User: What is the target, and where does the binder sit?

Model: The target is muconolactone Delta-isomerase from Actinomycetes. The binder, a nanobody, sits against a site made of helix, strands and loops, where arginines border a hydrophobic patch. All structures and binding effects here are computed estimates, untested by experiment.

User: These are the sequences, with the nanobody numbered sequentially rather than by an antibody scheme.

Target: MTSHFIVQIELAAPDDLSAETLVSLRAQETVRARELAEAGALIRLWRIPTRWANIGLWAADDEAALRSTLDSLPLRSLMTITISPVVRHPSDPDGDCNQRTDQR

Starting nanobody: QVQLQESGGGLVQAGGSLRLSCAASGSSSSTKDMGWYRQAPGKEREQVAGIYKNGDTWYADSVKGRFTISRDNDTVYLQMNSLKPEDTAVYYCAADPDTAGLSGGQYIYWGQGTQVTVSS

The two are predicted to dock like this:
Amino acid sequence: MTSHFIVQIELAAPDDLSAETLVSLRAQETVRARELAEAGALIRLWRIPTRWANIGLWAADDEAALRSTLDSLPLRSLMTITISPVVRHPSDPDGDCNQRTDQR
Amino acid sequence: QVQLQESGGGLVQAGGSLRLSCAASGSSSSTKDMGWYRQAPGKEREQVAGIYKNGDTWYADSVKGRFTISRDNDTVYLQMNSLKPEDTAVYYCAADPDTAGLSGGQYIYWGQGTQVTVSS
């Protein structure tokens, strides 16, 4: 059974993190995020304008599995994470929200 | 390594228009997301517009409807119409070369800035 979560991530680099280390970690993060998207764990990702932050729609078996996945992220130590479990709302304008996903 | 060069700033009367340009050099693959920021005296730097690799745009509420960001290859433009004295600021072009994954939104490359002064 797959559950869905809204995950908000805010990033901040500590003062003593070198630019070289940050660039390397960001490259690893890009690879990991692609893997999670291909596996269906990361479904949607939105940028929060003006901030080093994002909101995503994630899938996992449960919240513990989700937290284990998030803890594996290369940049985890720079992240403050908020997790909200969600289900489809009857008033979702997409009705059956999968129809728009099928249309792309 | 990306270098950003702004142009088009100047002095303009309220209600007037200016068009800022930002030319990026170095590598076209390193200019995936671009933005315009401004900093007025005594204020924090703020983003006023953004254009993403996929062509989507974003505008701060204070400039929405008056400013338009656009891109032509390695050059990003900010068309500023109906200018107000409160738009007076140094305007900076910024680029985020790595927009994939969960770490996007950190603009690494910055131009020197161009002054925009709007007189009443």
């Amino acid at each position: 059974m797959t559950s869905h979560f809204i995950v908000q991530i805010e990033l901040a680099a500590p003062d003593d993190l070198s630019a070289e280390t940050l660039v390397s970690l960001r490259a690893q993060e890009t690879v990991r995020a692609r893997e999670l998207a291909e596996a269906g764990a990361l479904i949607r990702l939105w940028r929060i304008p003006t901030r080093w932050a994002n909101i995503g729609l994630w899938a996992a078996d449960d919240e513990a599995a989700l937290r284990s996945t998030l803890d594996s992220l290369p940049l985890r130590s720079l992240m403050t994470i908020t997790i909200s479990p969600v289900v489809r709302h009857p008033s979702d304008p997409d009705g059956d929200c999968n129809q728009r996903t099928d249309q792309r | 390594q990306v270098q950003l060069q702004e142009s088009g700033g100047g002095l303009v009367q309220a209600g007037g228009s200016l068009r800022l340009s930002c030319a990026a050099s170095g590598s076209s693959s390193s200019t995936k997301d671009m933005g315009w920021y401004r900093q007025a005296p005594g204020k924090e730097r703020e983003q006023v517009a953004g254009i993403y690799k996929n062509g989507d745009t974003w505008y701060a509420d204070s400039v929405k409807g008056r400013f338009t960001i656009s891109r032509d290859n390695d050059t990003v433009y900010l068309q500023m119409n109906s200018l107000k004295p409160e738009d007076t600021a140094v305007y900076y072009c910024a680029a985020d070369p790595d927009t994939a994954g969960l770490s996007g939104g950190q603009y690494i490359y910055w131009g020197q800035g161009t002054q925009v002064t709007v007189s009443s």

The first design has phenylalanine in place of Tyr52 in CDR2 and glutamate in place of Asp98 in CDR3. Tyr52 grazes target Arg47, and Asp98 hydrogen-bonds to target Arg26 and Thr30. Does this leave predicted binding unchanged?

Model: Yes, it is predicted to stay about the same, and the starting design remains the best so far. Phe52 rests against Arg47, while Glu98 keeps the hydrogen bonds and leans on Arg26. Both changes largely preserve the original chemistry.

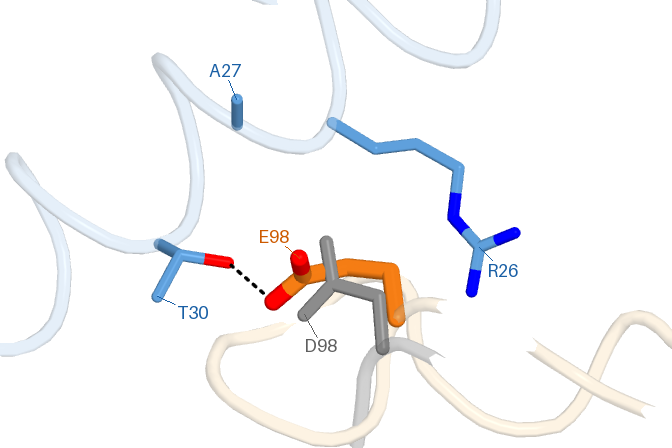
Glutamate in place of Asp98 beside target Arg26, Ala27 and Thr30, with the old side chain gray, the new one orange and target residues blue. Here and below, any dashes link polar atoms that lie close in one sampled model; the text counts only contacts that most of the models share.

User: Binder Trp58, in CDR2, lies against target Pro49 and Thr50. Leu102, in CDR3, nestles among target Ile9, Glu29, Leu45, Trp58 and Leu73, with a backbone hydrogen bond to Asn54. Could tyrosine in place of binder Trp58 and lysine in place of Leu102 weaken the interaction?

Model: Yes, they likely weaken it greatly, and no reliable complex is predicted. Burying lysine's charge in a mostly hydrophobic pocket is a plausible cause, though the tyrosine may contribute.

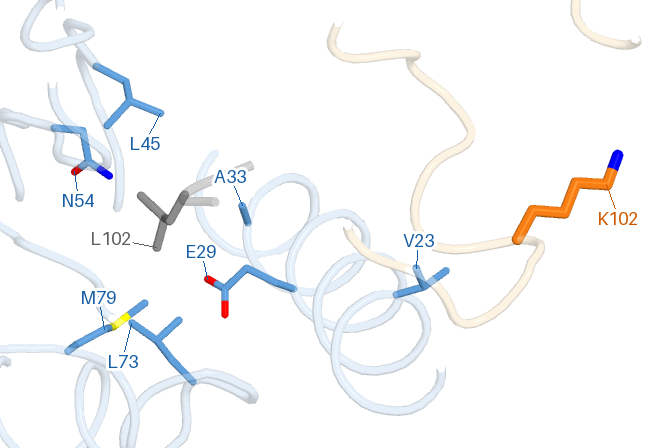
Lysine in place of Leu102, laid onto the earlier pose, near target Glu29, Leu45 and Leu73.

User: In CDR3, Thr99 brushes target Arg47 and Gln106 lies against target Trp52. Does serine in place of Thr99, with asparagine in place of Gln106, hurt binding?

Model: No, it is predicted to help, making this the best design so far. Ser99 gains a backbone hydrogen bond to Arg47, and Asn106 stays against Trp52. Smaller side chains may let the loop settle closer, but the credit belongs to the pair.

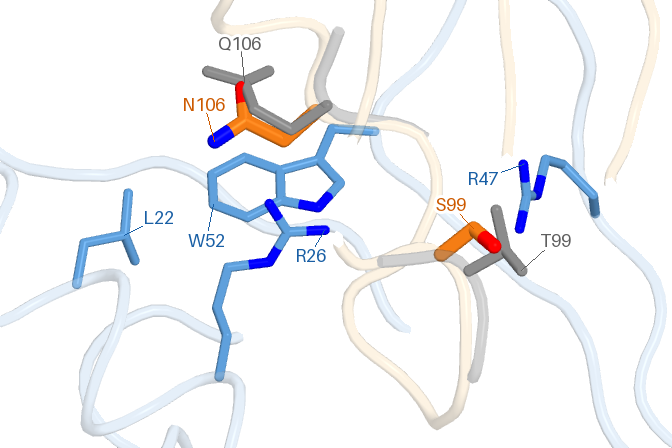
Serine in place of Thr99 and asparagine in place of Gln106, with target Arg26, Arg47 and Trp52.

User: Asp98 now touches target Arg26 and makes a backbone hydrogen bond to it. Binder Ser103 hydrogen-bonds to Arg26 too, and has backbone bonds to both it and target Trp52. What do glycine in place of Asp98 and leucine in place of Ser103 do?

Model: They sharply weaken predicted binding, leaving the nanobody's placement uncertain. Leucine lacks serine's hydroxyl and needs more room, while glycine may loosen the loop.

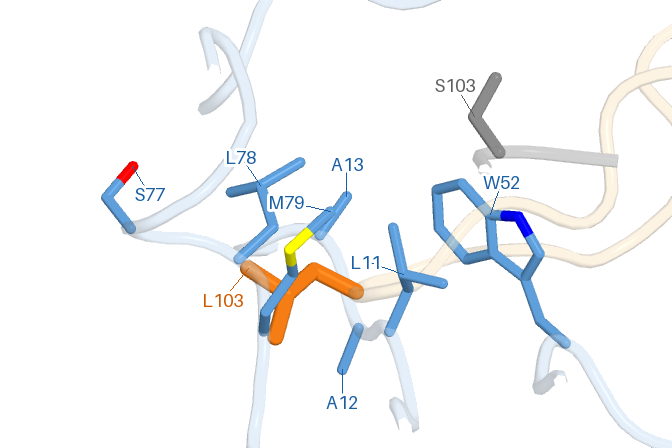
Leucine in place of Ser103, laid onto the earlier pose, near target Leu11, Trp52 and Met79.

User: Leu102 currently contacts target Glu29, Ala33, Leu45, Trp58 and Leu73. True or false: compared with the best design so far, alanine in place of Leu102 changes binding very little.

Model: False; modelled binding deteriorates badly, and no dependable pose emerges. This change comes alone, so it shows the leucine matters, probably because alanine leaves the pocket largely empty.

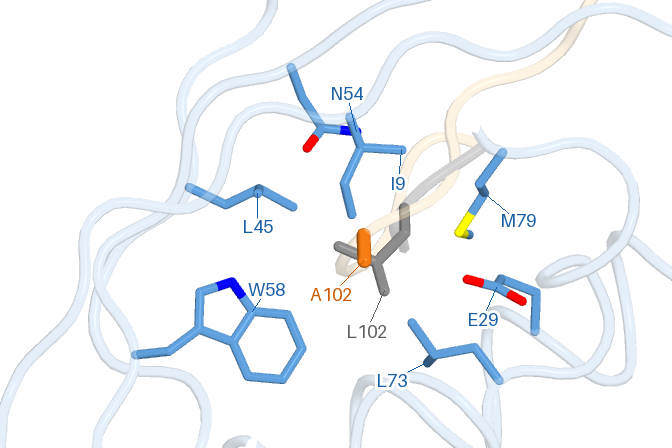
Alanine in place of Leu102, with target Ile9, Leu45, Trp58 and Leu73.

User: Take phenylalanine in place of that pocket-filling Leu102, and tyrosine in place of Gly104, which has a backbone hydrogen bond to target Trp52. Is binding left unchanged?

Model: No, predicted binding drops steeply, without a convincing complex. Phenylalanine is hydrophobic, but its rigid ring may not fit where leucine does. Tyrosine could equally crowd the loop.

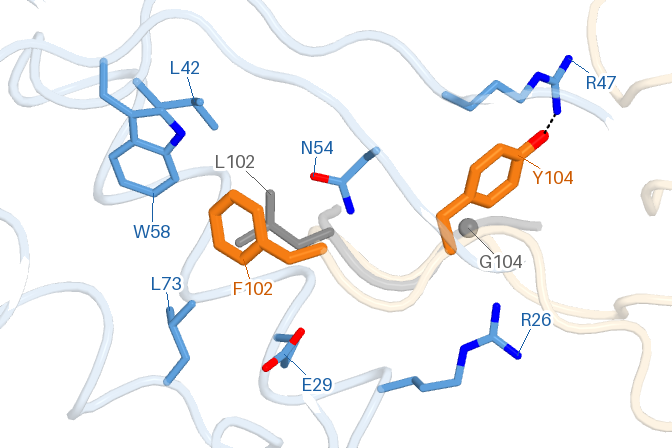
Phenylalanine in place of Leu102 and tyrosine in place of Gly104, with target Arg26, Arg47, Trp58 and Leu73.

User: Could tyrosine in place of Leu102, in the pocket, and aspartate in place of Ser103, against target Arg26 and Trp52, weaken the interaction?

Model: Yes, the predicted loss is large, and the binding position is unresolved. Aspartate might seem a natural partner for arginine, but target Glu29 is also nearby, and tyrosine brings bulk and a hydroxyl to the pocket. Either could be responsible.

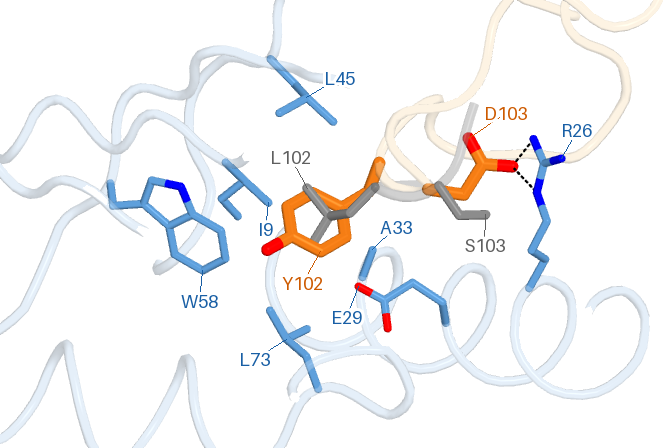
Tyrosine in place of Leu102 and aspartate in place of Ser103, with target Arg26, Glu29, Leu45 and Trp58.

User: Gly104 and Asn106 both contact target Trp52. Do aspartate in place of Gly104 and serine in place of Asn106 hurt binding?

Model: Yes, they are predicted to hurt it severely, with no trustworthy pose. The tight space at 104 may not accept a carboxylate, though serine's effect cannot be separated out.

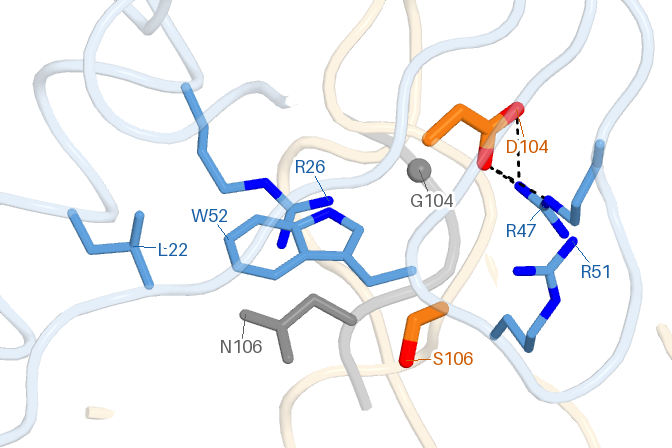
Aspartate in place of Gly104 and serine in place of Asn106, with target Arg26, Arg47 and Trp52.

User: What does arginine in place of Ser103, the hydrogen-bonding partner of target Arg26 and Trp52, do on its own?

Model: It greatly weakens computed binding, and the nanobody finds no clear position. A long, positive side chain probably suits neither the confined space nor the neighboring Arg26.

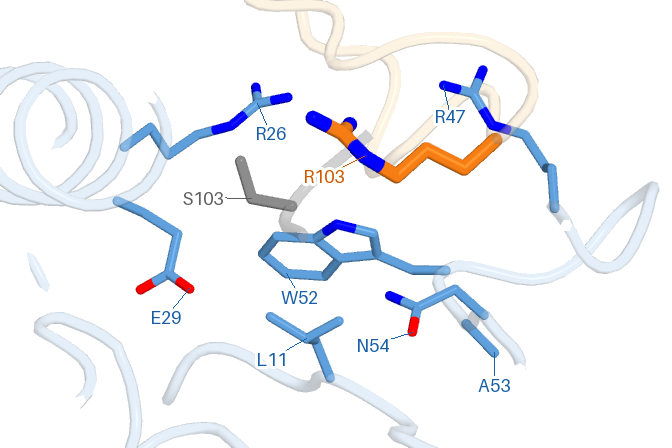
Arginine in place of Ser103, laid onto the earlier pose, near target Arg26, Glu29 and Trp52.

User: Ser99 has its backbone bond to target Arg47, and Asn106 lies on target Trp52. True or false: glycine in place of both changes binding very little.

Model: True, as predicted, so the best design so far stands. Gly99 keeps the bond to Arg47, and Gly106 trades the Trp52 contact for a backbone bond to target Arg26. Neither side chain seems essential.

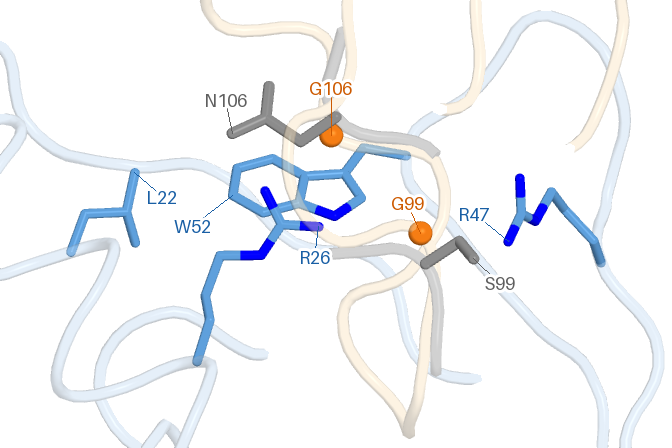
Glycine in place of Ser99 and Asn106, with target Arg26, Arg47 and Trp52.

User: Lys53, in CDR2, has no lasting target contact, while Gly104 has its backbone bond to target Trp52. Do serine in place of Lys53 and alanine in place of Gly104 leave binding unchanged?

Model: No, predicted binding goes up, and both changes carry forward. Ser53 makes no lasting contact either, and Ala104 only skims target Arg26, Arg47 and Trp52. The binder's framework Gln47 now touches target Thr50 and hydrogen-bonds to its backbone, while Ser99 loses its bond. Alanine may stiffen the loop, or removing lysine may ease repulsion from the arginines; the contacts do not settle it.

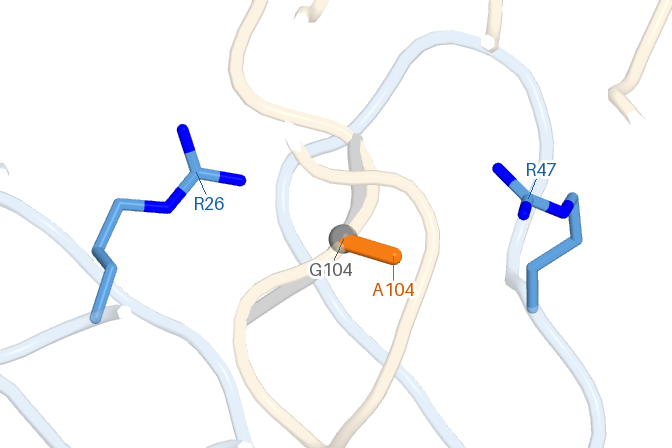
Alanine in place of Gly104, with target Arg26 and Arg47.

User: Asp33, in CDR1, forms a salt bridge with target Arg47. Could glutamate in place of Asp33, with threonine in place of Ser103 beside target Arg26 and Trp52, weaken the interaction?

Model: Yes, it likely weakens it a great deal. Yet Glu33 keeps the salt bridge, and Thr103 keeps serine's hydrogen bonds while adding contact with target Leu11, Glu29, Trp52 and Leu75. The contacts do not explain the loss, though the extra bulk might strain the fit.

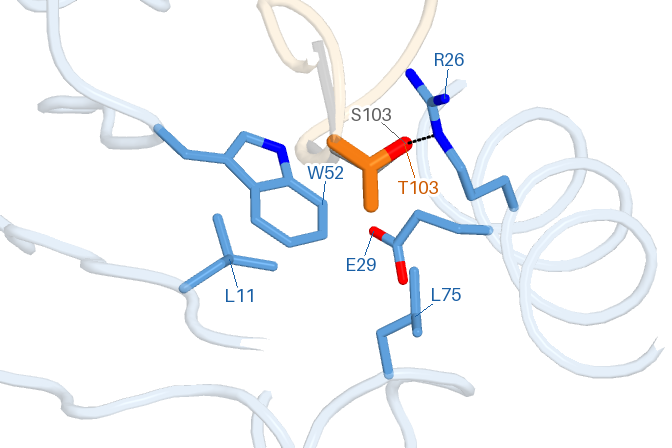
Threonine in place of Ser103, with target Leu11, Arg26, Glu29, Trp52 and Leu75.

User: Does glutamine in place of Asp33, the partner of target Arg47, hurt binding?

Model: Yes, it hurts modelled binding. Neutral Gln33 makes no lasting contact, which suggests the salt bridge is valuable. Binder Gln47 also stops resting on target Thr50, and the backbone bond to target Arg26 passes from Asp98 to Asn106.

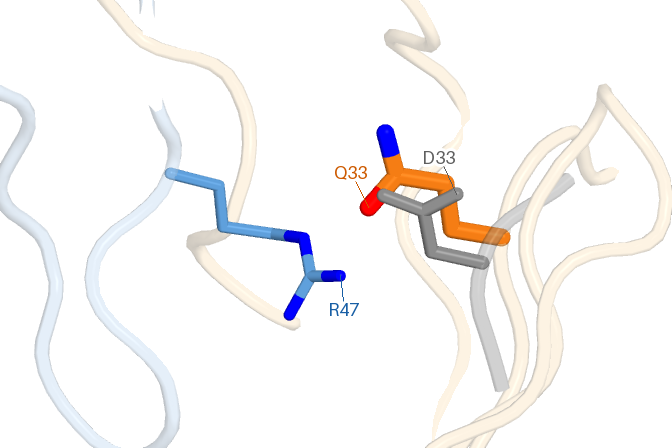
Glutamine in place of Asp33, with target Arg47.

User: Asp96, in CDR3, forms a salt bridge with target Arg26, and Ala104 lightly touches target Arg26, Arg47 and Trp52. What does proline in place of both do?

Model: It weakens predicted binding drastically, and no credible complex forms. The salt bridge's acid is gone, and either proline could distort the loop by constraining its backbone.

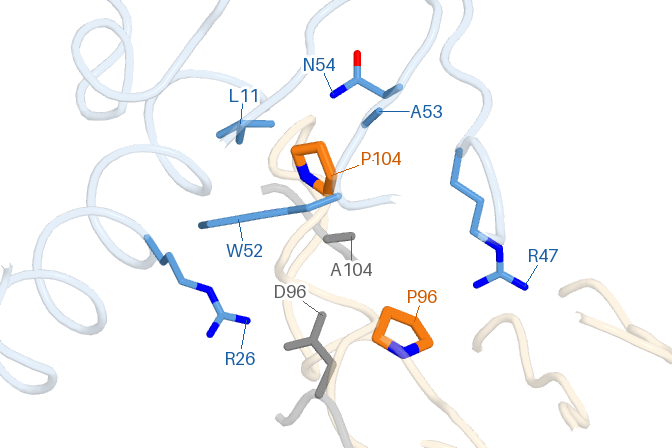
Proline in place of Asp96 and Ala104, with target Arg26, Arg47 and Trp52.

User: Asp98 contacts target Arg26, and Asn106 contacts target Trp52. True or false: proline in place of Asp98 and phenylalanine in place of Asn106 change binding very little.

Model: False; predicted binding deteriorates. Phe106 lies against target Leu22 and Trp52 with a backbone bond to Arg26, and Ala104 gains one to Trp52. However, Pro98 loses touch with the target, and binder Gln47 leaves target Thr50. Those losses may outweigh the gains.

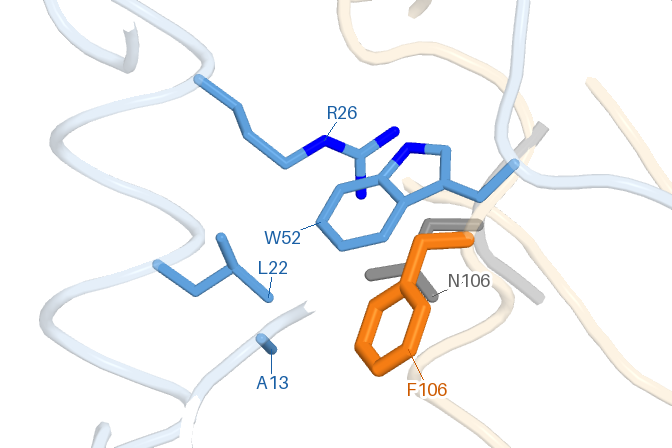
Phenylalanine in place of Asn106, with target Ala13, Leu22, Arg26 and Trp52.

User: Consider glycine in place of Asp96, which pairs with target Arg26, and phenylalanine in place of Gly105, which grazes target Arg26, Arg47, Arg51 and Trp52. Is binding left unchanged?

Model: No, computed binding falls a long way, and the pose is uncertain. Glycine cannot make the salt bridge, and a ring at 105 may crowd the interface.

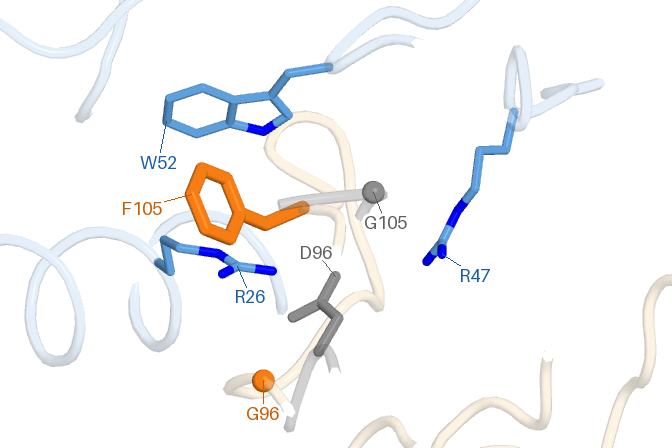
Glycine in place of Asp96 and phenylalanine in place of Gly105, with target Arg26, Arg47 and Trp52.

User: Could tyrosine alone in place of Asp96, opposite target Arg26, weaken the interaction?

Model: Yes, it likely weakens it severely, with no reliable placement. Aromatic rings can stack on arginine, but here that apparently cannot replace a small, charged partner.

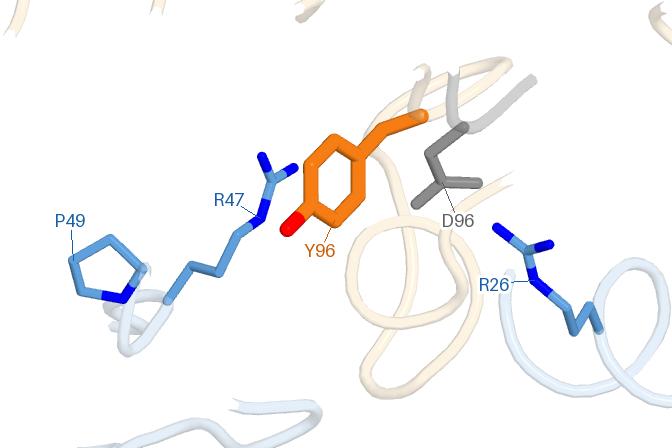
Tyrosine in place of Asp96, with target Arg26, Arg47 and Pro49.

User: Does glutamine in place of Asp96, again facing target Arg26, hurt binding?

Model: Yes, the predicted harm is large, and the complex is again poorly defined. Glutamine can hydrogen-bond but is neutral. Every replacement tried here removes the negative charge, which points to the salt bridge.

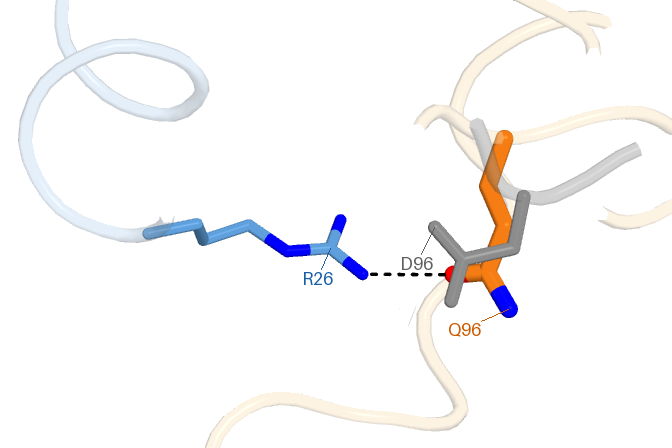
Glutamine in place of Asp96, with target Arg26.

User: Asp98 touches target Arg26 and has a backbone bond to it. What does phenylalanine in place of Asp98 do?

Model: It strengthens predicted binding and is kept. The ring lies against target Val23, Arg26 and Ala27. Ser99 regains its backbone bond to target Arg47 and Asn106 gains one to Arg26, although binder Gln47 leaves target Thr50. Asp98 made no salt bridge, so covering this partly nonpolar helix surface is probably the better use of the position.

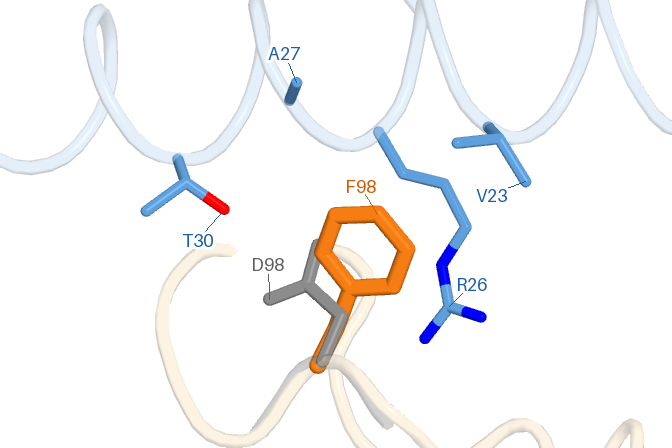
Phenylalanine in place of Asp98, with target Val23, Arg26, Ala27 and Thr30.

User: Which design is best overall?

Model: The one carrying Ser53, Phe98, Ser99, Ala104 and Asn106. It is predicted to bind far better than the start, with a confidently modelled interface.

Final nanobody: QVQLQESGGGLVQAGGSLRLSCAASGSSSSTKDMGWYRQAPGKEREQVAGIYSNGDTWYADSVKGRFTISRDNDTVYLQMNSLKPEDTAVYYCAADPFSAGLSAGNYIYWGQGTQVTVSS

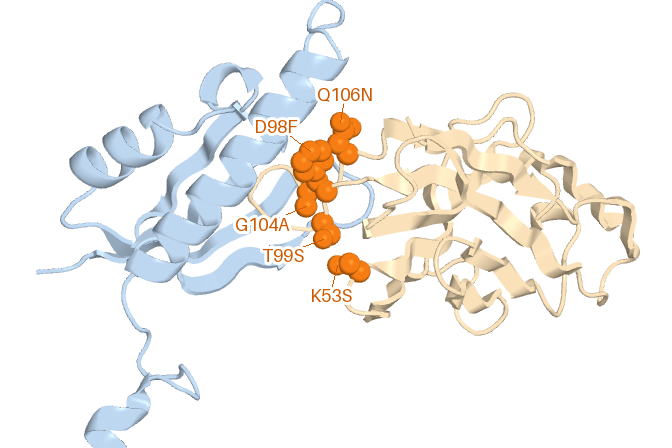
The final complex, with the target pale blue, the binder pale orange and side chains that differ from the start as orange spheres.

User: What does this target want from a binder?

Model: The predictions favor aspartates at binder positions 96 and 33, pairing with target Arg26 and Arg47. They favor leucine at 102 in the hydrophobic pocket, serine at 103 against target Arg26 and Trp52, and phenylalanine at 98 along the helix. Binder Tyr52 and Trp58 add contact with target Arg47, Pro49 and Thr50. Small residues suit 99 and 104, while 106 accepts asparagine or glycine.

They argue against neutralizing either aspartate, shrinking Leu102 or putting arginine at 103. Judging from paired changes only, they also disfavor charged or aromatic residues at 102, other enlargements at 103, bulk at 104 or 105, and prolines in CDR3.